# Shaping a minibinder against an actinomycete carrier domain

Our target is a carrier domain-containing protein from Actinomycetes. The site we are looking at is mostly helical, with exposed hydrophobic side chains among acidic and polar ones.

Here is the target: MSDFTLDELRVFLRACAGVDESVDLDGDIALTPFHSLGYDSLALIEIVSRIQSRYQVELPDDLAQAETPHEMVSSVNSLLRSRAA

And here is our starting design, a 67-residue minibinder: MSPRSRRERRRRRLRRVIRYLLASFRRKGRSLADLRAYIKKPLAPQLAVGGIHTDEELRAFVAEIAQ

Here is the predicted structure of the unmutated complex.
Amino acid sequence: MSDFTLDELRVFLRACAGVDESVDLDGDIALTPFHSLGYDSLALIEIVSRIQSRYQVELPDDLAQAETPHEMVSSVNSLLRSRAA
Amino acid sequence: MSPRSRRERRRRRLRRVIRYLLASFRRKGRSLADLRAYIKKPLAPQLAVGGIHTDEELRAFVAEIAQ
């Protein structure tokens, strides 16, 4: 079992349609609100859906309401660690 | 860009996202009603831009995609 990382979230963020390609997703984004990165609720639901599919887990409904990448990464990791074999 | 073009673009994006959710929900045995409940509140502004304002309109929109 591997941890979910900010770098893995970056892959999902790049794969899902953001509104502004000029945003530096490789930079220090952990505490930047998703809205400021160009991601709205629709984008976040898509991202959560892709994470659920990749890890084959059911994530909490409120995960798509995470304000920042750090918050989302922390929530996913908490769930994955509680399910460790 | 015209208001109709903005609505059409929003509806296309909504369809793409709902198709992802449908695939996931079907794998987990979850219903279309569960899917509608999951998106209704968080996507209300986006649904409104797409011309989807009522529960009946949302049900029809999701049902069309699920076919």
């Amino acid at each position: 079992m591997s941890d979910f990382t900010l770098d893995e979230l970056r892959v999902f963020l790049r794969a899902c349609a953001g509104v502004d390609e000029s945003v530096d997703l490789d930079g220090d984004i952990a505490l930047t609100p998703f809205h400021s990165l160009g991601y709205d609720s629709l984008a976040l639901i898509e991202i959560v859906s892709r994470i659920q599919s990749r890890y084959q887990v059911e994530l909490p409904d409120d995960l798509a309401q995470a304000e920042t990448p750090h918050e989302m990464v922390s929530s996913v990791n908490s769930l994955l660690r509680s399910r460790a074999a | 860009m015209s208001p109709r073009s903005r609505r059409e673009r929003r509806r296309r994006r909504l369809r793409r996202v709902i198709r992802y959710l449908l695939a996931s929900f079907r794998r987990k045995g979850r219903s279309l009603a569960d899917l509608r409940a999951y998106i209704k509140k968080p996507l209300a502004p986006q649904l409104a831009v797409g011309g989807i304002h009522t529960d009946e309109e949302l049900r029809a929109f999701v049902a069309e995609i699920a076919q």

Every structure and binding outcome you will meet is computed, not measured.

The binder begins with R13, L14, V17 and L21 on its first helix, and L43 and Q46 on its second, gathered around the target's L42 and I45. We compare each mutant of the binder with the running best, initially this design.

## R to K at position 10 and L to Y at position 43

Predicted affinity for the target after these mutations is reduced. Binder R10 only grazes target D40 and L42, whereas L43 rests against target S41, L42 and I45. The mutant cannot be placed reliably. Tyrosine may be too bulky, but we cannot separate the two mutations.

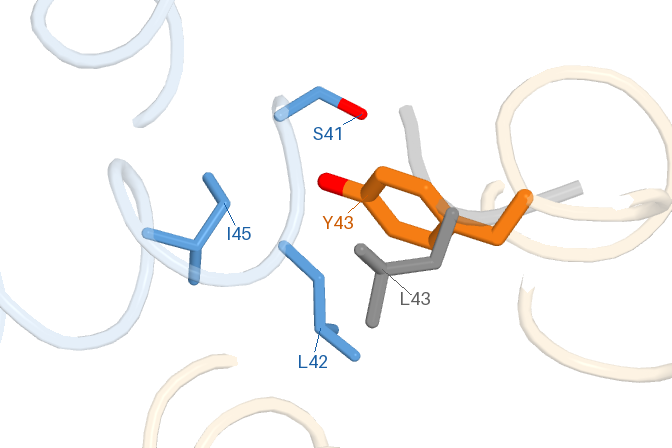
L to Y at position 43, with the old side chain gray, the new one orange, and target S41, L42 and I45 blue. Each close-up shows one of several predicted models, with close polar atoms joined by dashes; the description keeps to bonds found in a majority of the models.

## Y to I at position 20

This complex is likely about as tight as with the running best. On the first helix, tyrosine brushes target E46 and R50, while isoleucine settles against S49. Binder K28 also gains a hydrogen bond to the target's L59 backbone. With no clear benefit, we keep tyrosine.

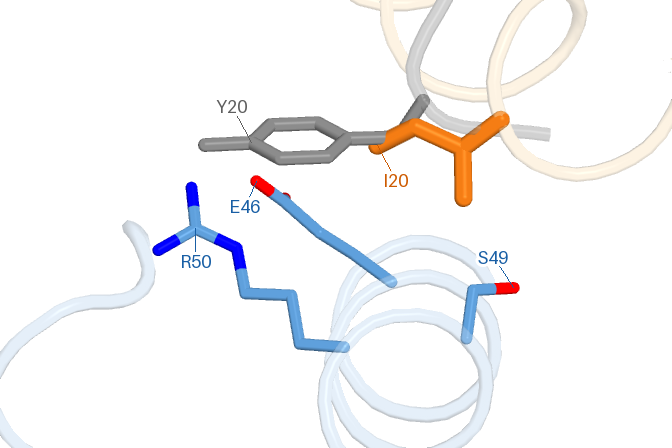
Y to I at position 20, beside target E46, S49 and R50.

## L to Q at position 43

With glutamine in place, the binder is predicted to bind worse. Leucine's fit against target S41, L42 and I45 gives way to an uncertain arrangement. Glutamine is similar in size but polar, which suggests that this spot needs hydrophobic character.

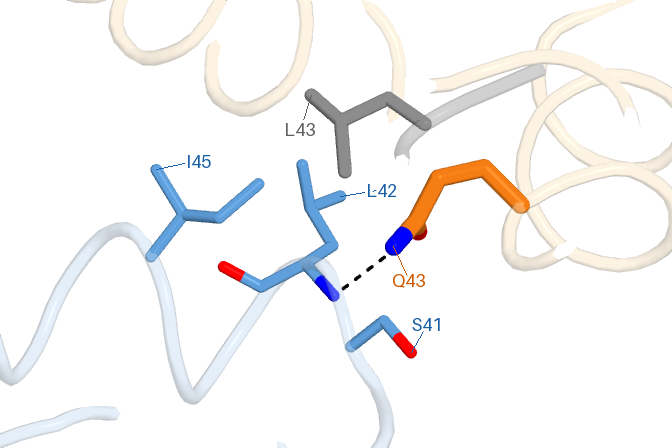
L to Q at position 43, beside target S41, L42 and I45.

## L to A at position 14

The thing to know about this mutation is that it weakens the predicted interaction. Binder L14 leans on target L42, and the mutant has no dependable docking position. Alanine is probably too short to cover that leucine.

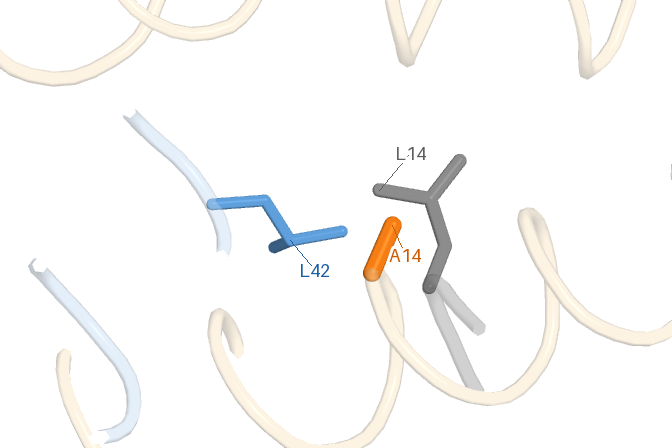
L to A at position 14, beside target L42.

## Q to L at position 46

Against the target, this form is predicted to perform far worse than the running best. Binder Q46 lies against target L42, yet with leucine no convincing complex emerges. Target D40 and S41 are nearby, so the position may need a side chain capable of hydrogen bonding.

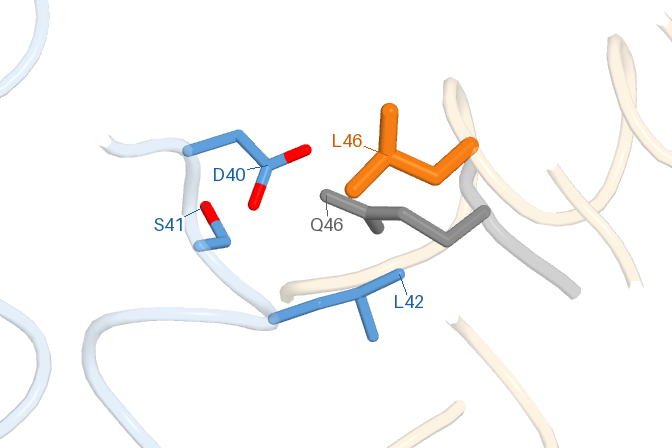
Q to L at position 46, beside target D40, S41 and L42.

## R to M at position 13

Computed affinity falls with methionine. Binder R13 touches target L42 and donates a hydrogen bond to the backbone of target A17. Methionine's side chain cannot make that bond, a possible explanation, although the mutant's own placement is unresolved.

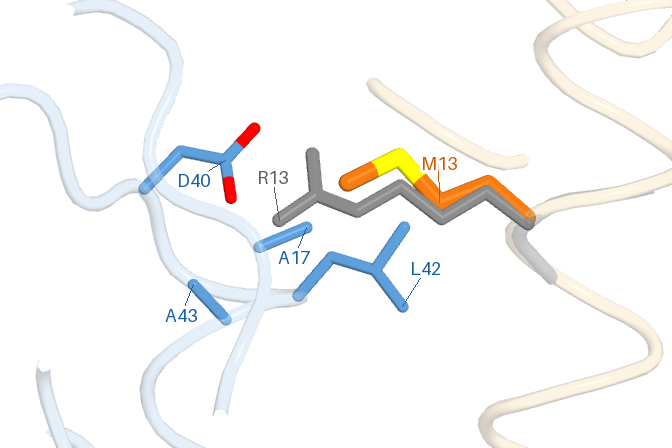
R to M at position 13, laid onto the earlier design's pose, with target A17, D40, L42 and A43.

## R to V at position 16 and R to H at position 27

This complex is likely little different in strength from that of the running best. On the first helix, R16 only skims target A17 and E46, and valine finds no lasting partner. Neither residue at position 27 engages the target consistently. Little contact is at stake, and both arginines stay.

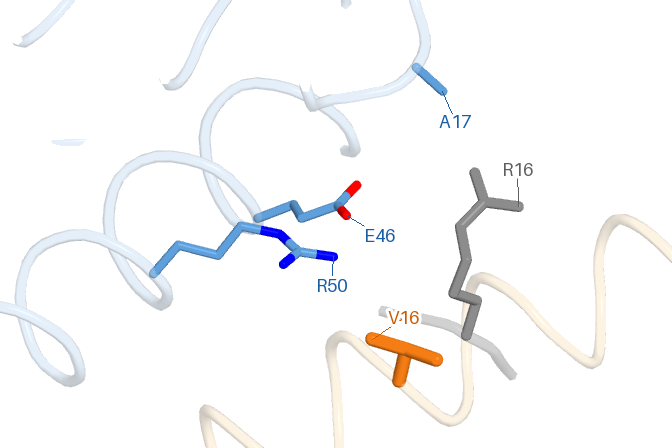
R to V at position 16, with target A17, E46 and R50.

## V to A at position 17

With alanine here, the binder is expected to bind better. Valine presses against target L42, I45 and E46, while alanine just reaches L42 and I45. Reduced contact does not itself explain a gain, but perhaps the smaller residue lets the helix seat more comfortably. This becomes the running best.

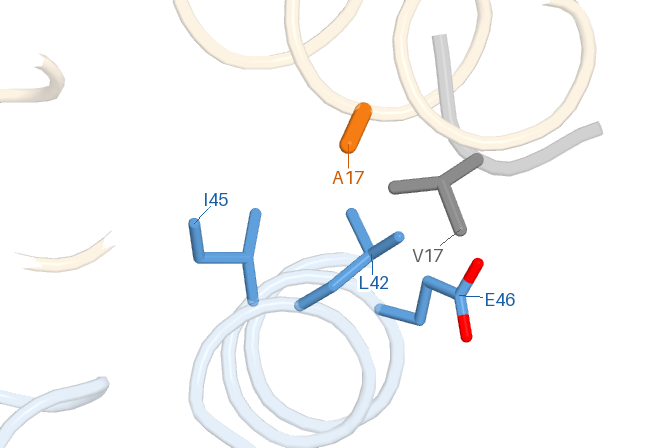
V to A at position 17, beside target L42, I45 and E46.

## Y to I at position 20, alongside binder A17

This time, the mutation strengthens the modelled interaction. Tyrosine now lies against target I45, S49 and Q52, hydrogen bonding to Q52. Isoleucine instead covers I45, E46 and S49.

Its neighbours adjust too. Binder R13 switches its salt bridge from target E46 to D40, binder R16 and A17 pick up target E46 and L42 respectively, and binder L43 leaves target S41. The value of isoleucine apparently depends on what sits a helical turn away, at position 17. We carry it forward.

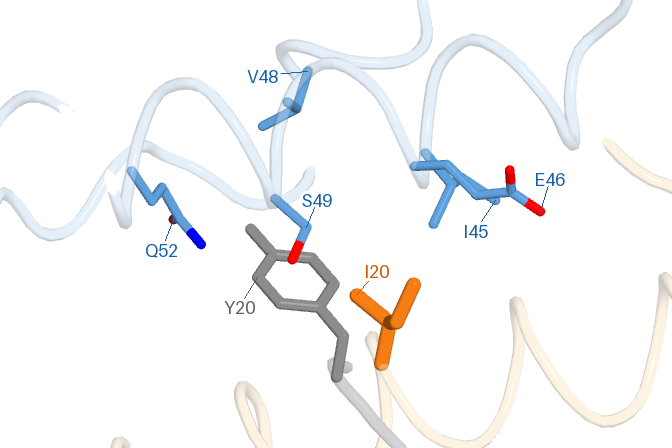
Y to I at position 20, with target I45, E46, V48, S49 and Q52.

## P to N at position 42

The asparagine form is predicted to outperform the running best. Both residues sit against target Q65 from the second helix. Meanwhile, binder Y38 loses a hydrogen bond to the target's D62 backbone, and binder Q46 loses its bond to target D40. These contacts do not explain the gain. We keep asparagine.

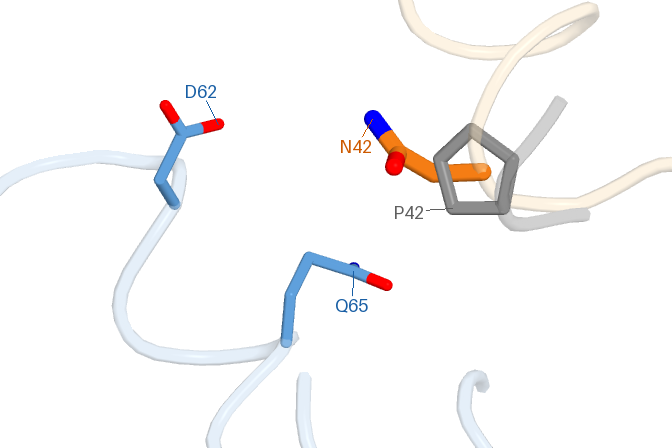
P to N at position 42, beside target D62 and Q65.

## R to V at position 13

Predicted affinity drops sharply with valine. It preserves arginine's contact with target L42 but gives up the salt bridge to D40. Binder R10 steps in to reach both, apparently without compensating. As with methionine, hydrophobic character alone seems insufficient here.

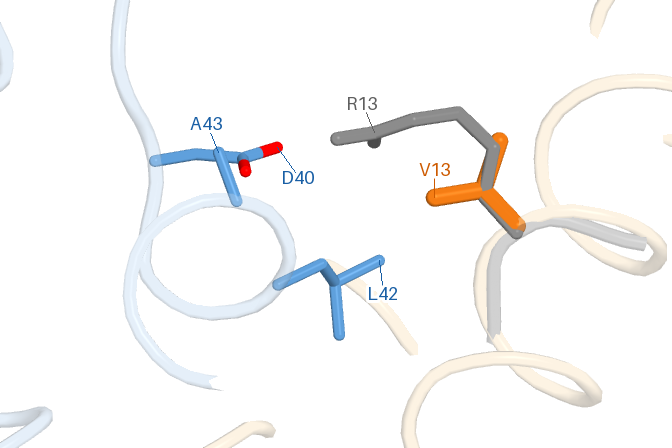
R to V at position 13, beside target D40, L42 and A43.

## A to V at position 17

The complex with valine restored is likely looser than with the running best. Alanine touches target L42 and I45, and valine adds E46. Binder L43 regains target S41, but binder I20 loses target I45. The extra bulk may hold its neighbour away, and alanine stays.

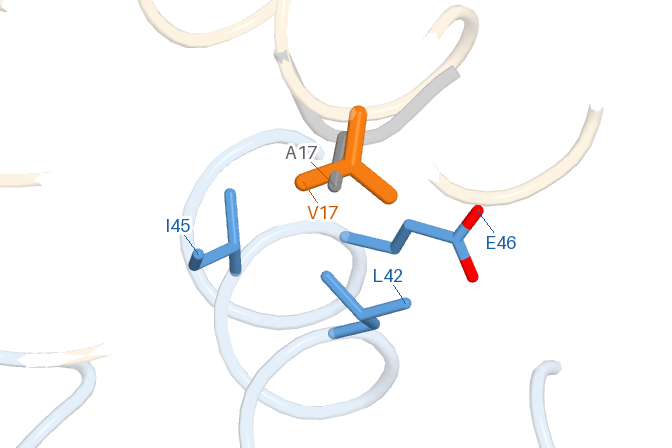
A to V at position 17, beside target L42, I45 and E46.

## K to Q at position 28

With glutamine on this part of the first helix, modelled binding is worse. Lysine lies along target E58, forms salt bridges with E58 and D61, and hydrogen bonds to the L59 backbone. Glutamine offers only a hydrogen bond to D61. Binder S24 and Y38 also lose hydrogen bonds to target D61 and Q65 respectively. The positive charge seems to matter.

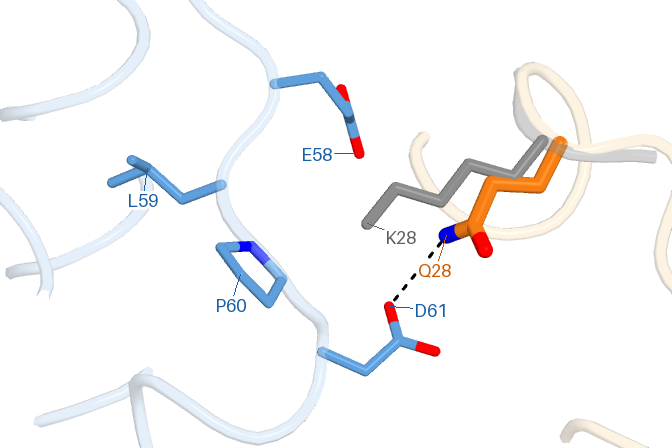
K to Q at position 28, beside target E58, L59, P60 and D61.

## K to E at position 28

This mutation greatly weakens the predicted interaction. In place of lysine's salt bridges, we have a negative charge near target E58 and D61, and binder Y38 again loses its bond to target Q65. Repulsion would explain why reversing the charge costs more than removing it.

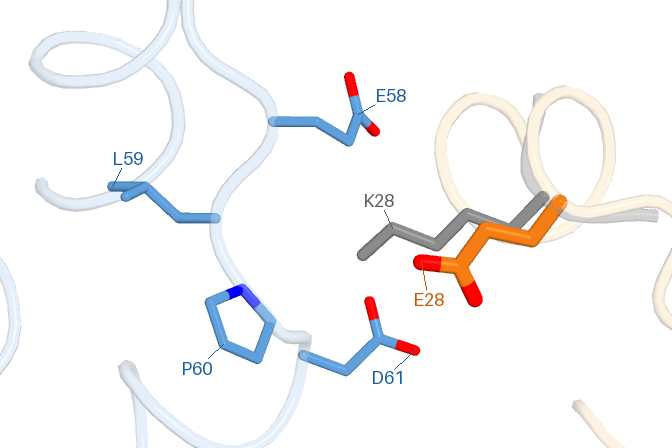
K to E at position 28, beside target E58, L59, P60 and D61.

## L to E at position 21

This form is expected to perform far worse than the running best. Leucine covers target I45, whereas the mutant finds no trustworthy orientation. Burying a charge against a hydrophobic residue, near acidic target D61, is probably costly.

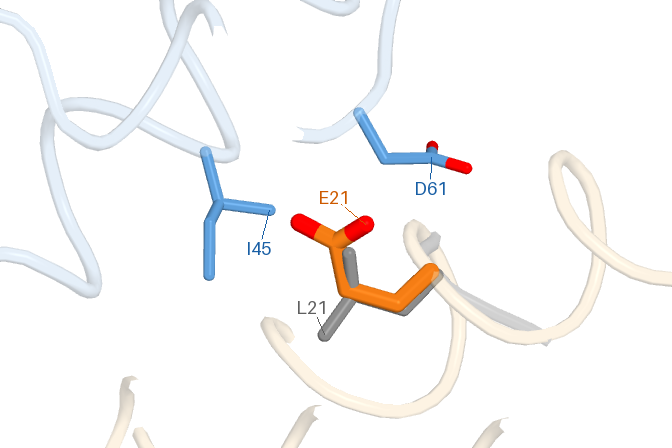
L to E at position 21, laid onto the earlier design's pose, with target I45 and D61.

## S to N at position 24 and Q to H at position 46

Computed affinity improves after this pair. On the first helix, serine's hydrogen bond to target D61 gives way to asparagine's with Q52. Histidine keeps glutamine's contact with target L42, rests against D40 and hydrogen bonds to S41, while binder A17 loses target L42. Either mutation could be responsible, and both go forward.

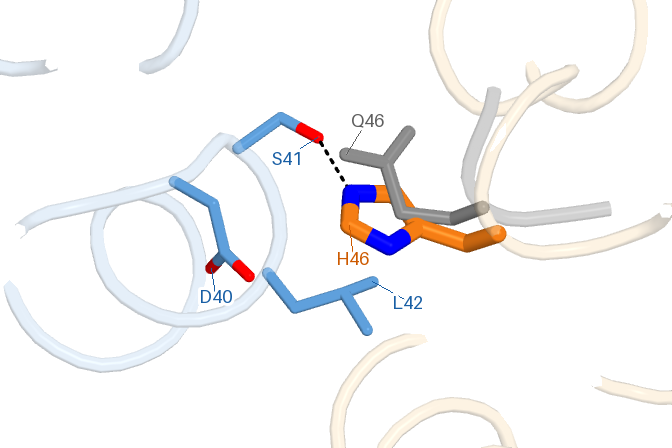
Q to H at position 46, beside target D40, S41 and L42.

## R to Y at position 13 and K to R at position 28

This complex is predicted to be far looser than with the running best. Tyrosine loses the salt bridge to target D40 and scarcely reaches L42, which binder L14 also lets go. Binder R28 keeps lysine's bonds to target E58, D61 and the L59 backbone, trading packing against E58 for a hydrogen bond to Q52. Earlier mutants make position 13 the likelier cause, but neither mutation is tested alone.

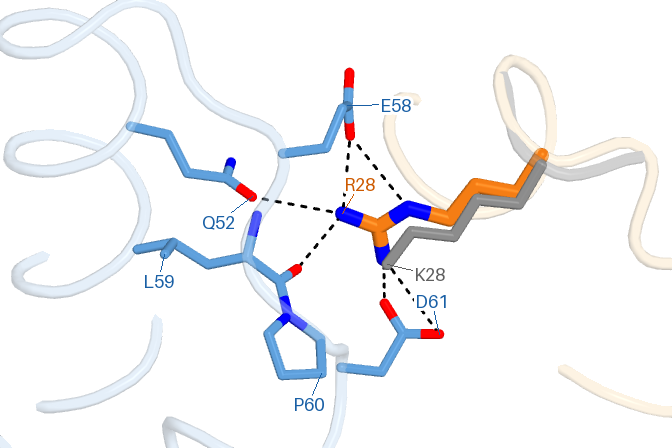
K to R at position 28, with target Q52, E58, L59, P60 and D61.

## What this target wants

The best design overall carries V to A at position 17, Y to I at position 20, S to N at position 24, P to N at position 42 and Q to H at position 46. It is predicted to bind far better than the start, with a confidently modelled interface.

Here is its sequence: MSPRSRRERRRRRLRRAIRILLANFRRKGRSLADLRAYIKKNLAPHLAVGGIHTDEELRAFVAEIAQ

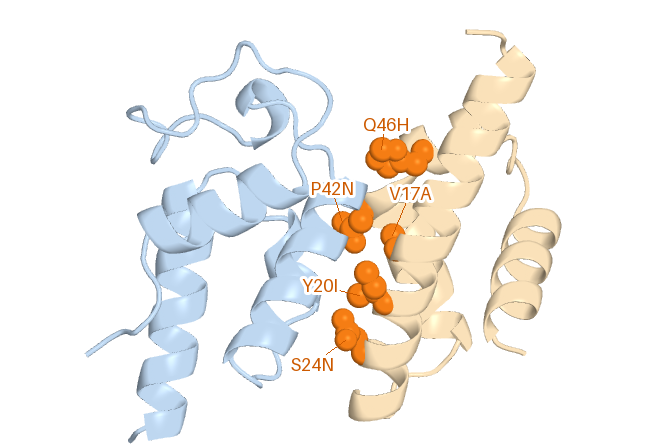
The whole final complex, with the target pale blue, the binder pale orange and side chains that differ from the start as orange spheres.

The predictions favor a hydrophobic centre over target L42 and I45: leucines at binder positions 14, 21 and 43, and a small alanine at 17 paired with isoleucine at 20.

Around that centre, they favor positive charge, with binder R13 facing target D40 and binder K28 facing target E58 and D61. Binder R16, R27 and R30 also form salt bridges, though their individual worth is untested. Polar residues complete the rim: binder N42 by target Q65 and, supported only as a pair, binder N24 and H46 by target Q52 and S41.

Finally, the predictions advise against shrinking binder L14, enlarging A17, putting polarity or charge into the hydrophobic centre, placing leucine at 46, or giving up the positive charges at 13 and 28.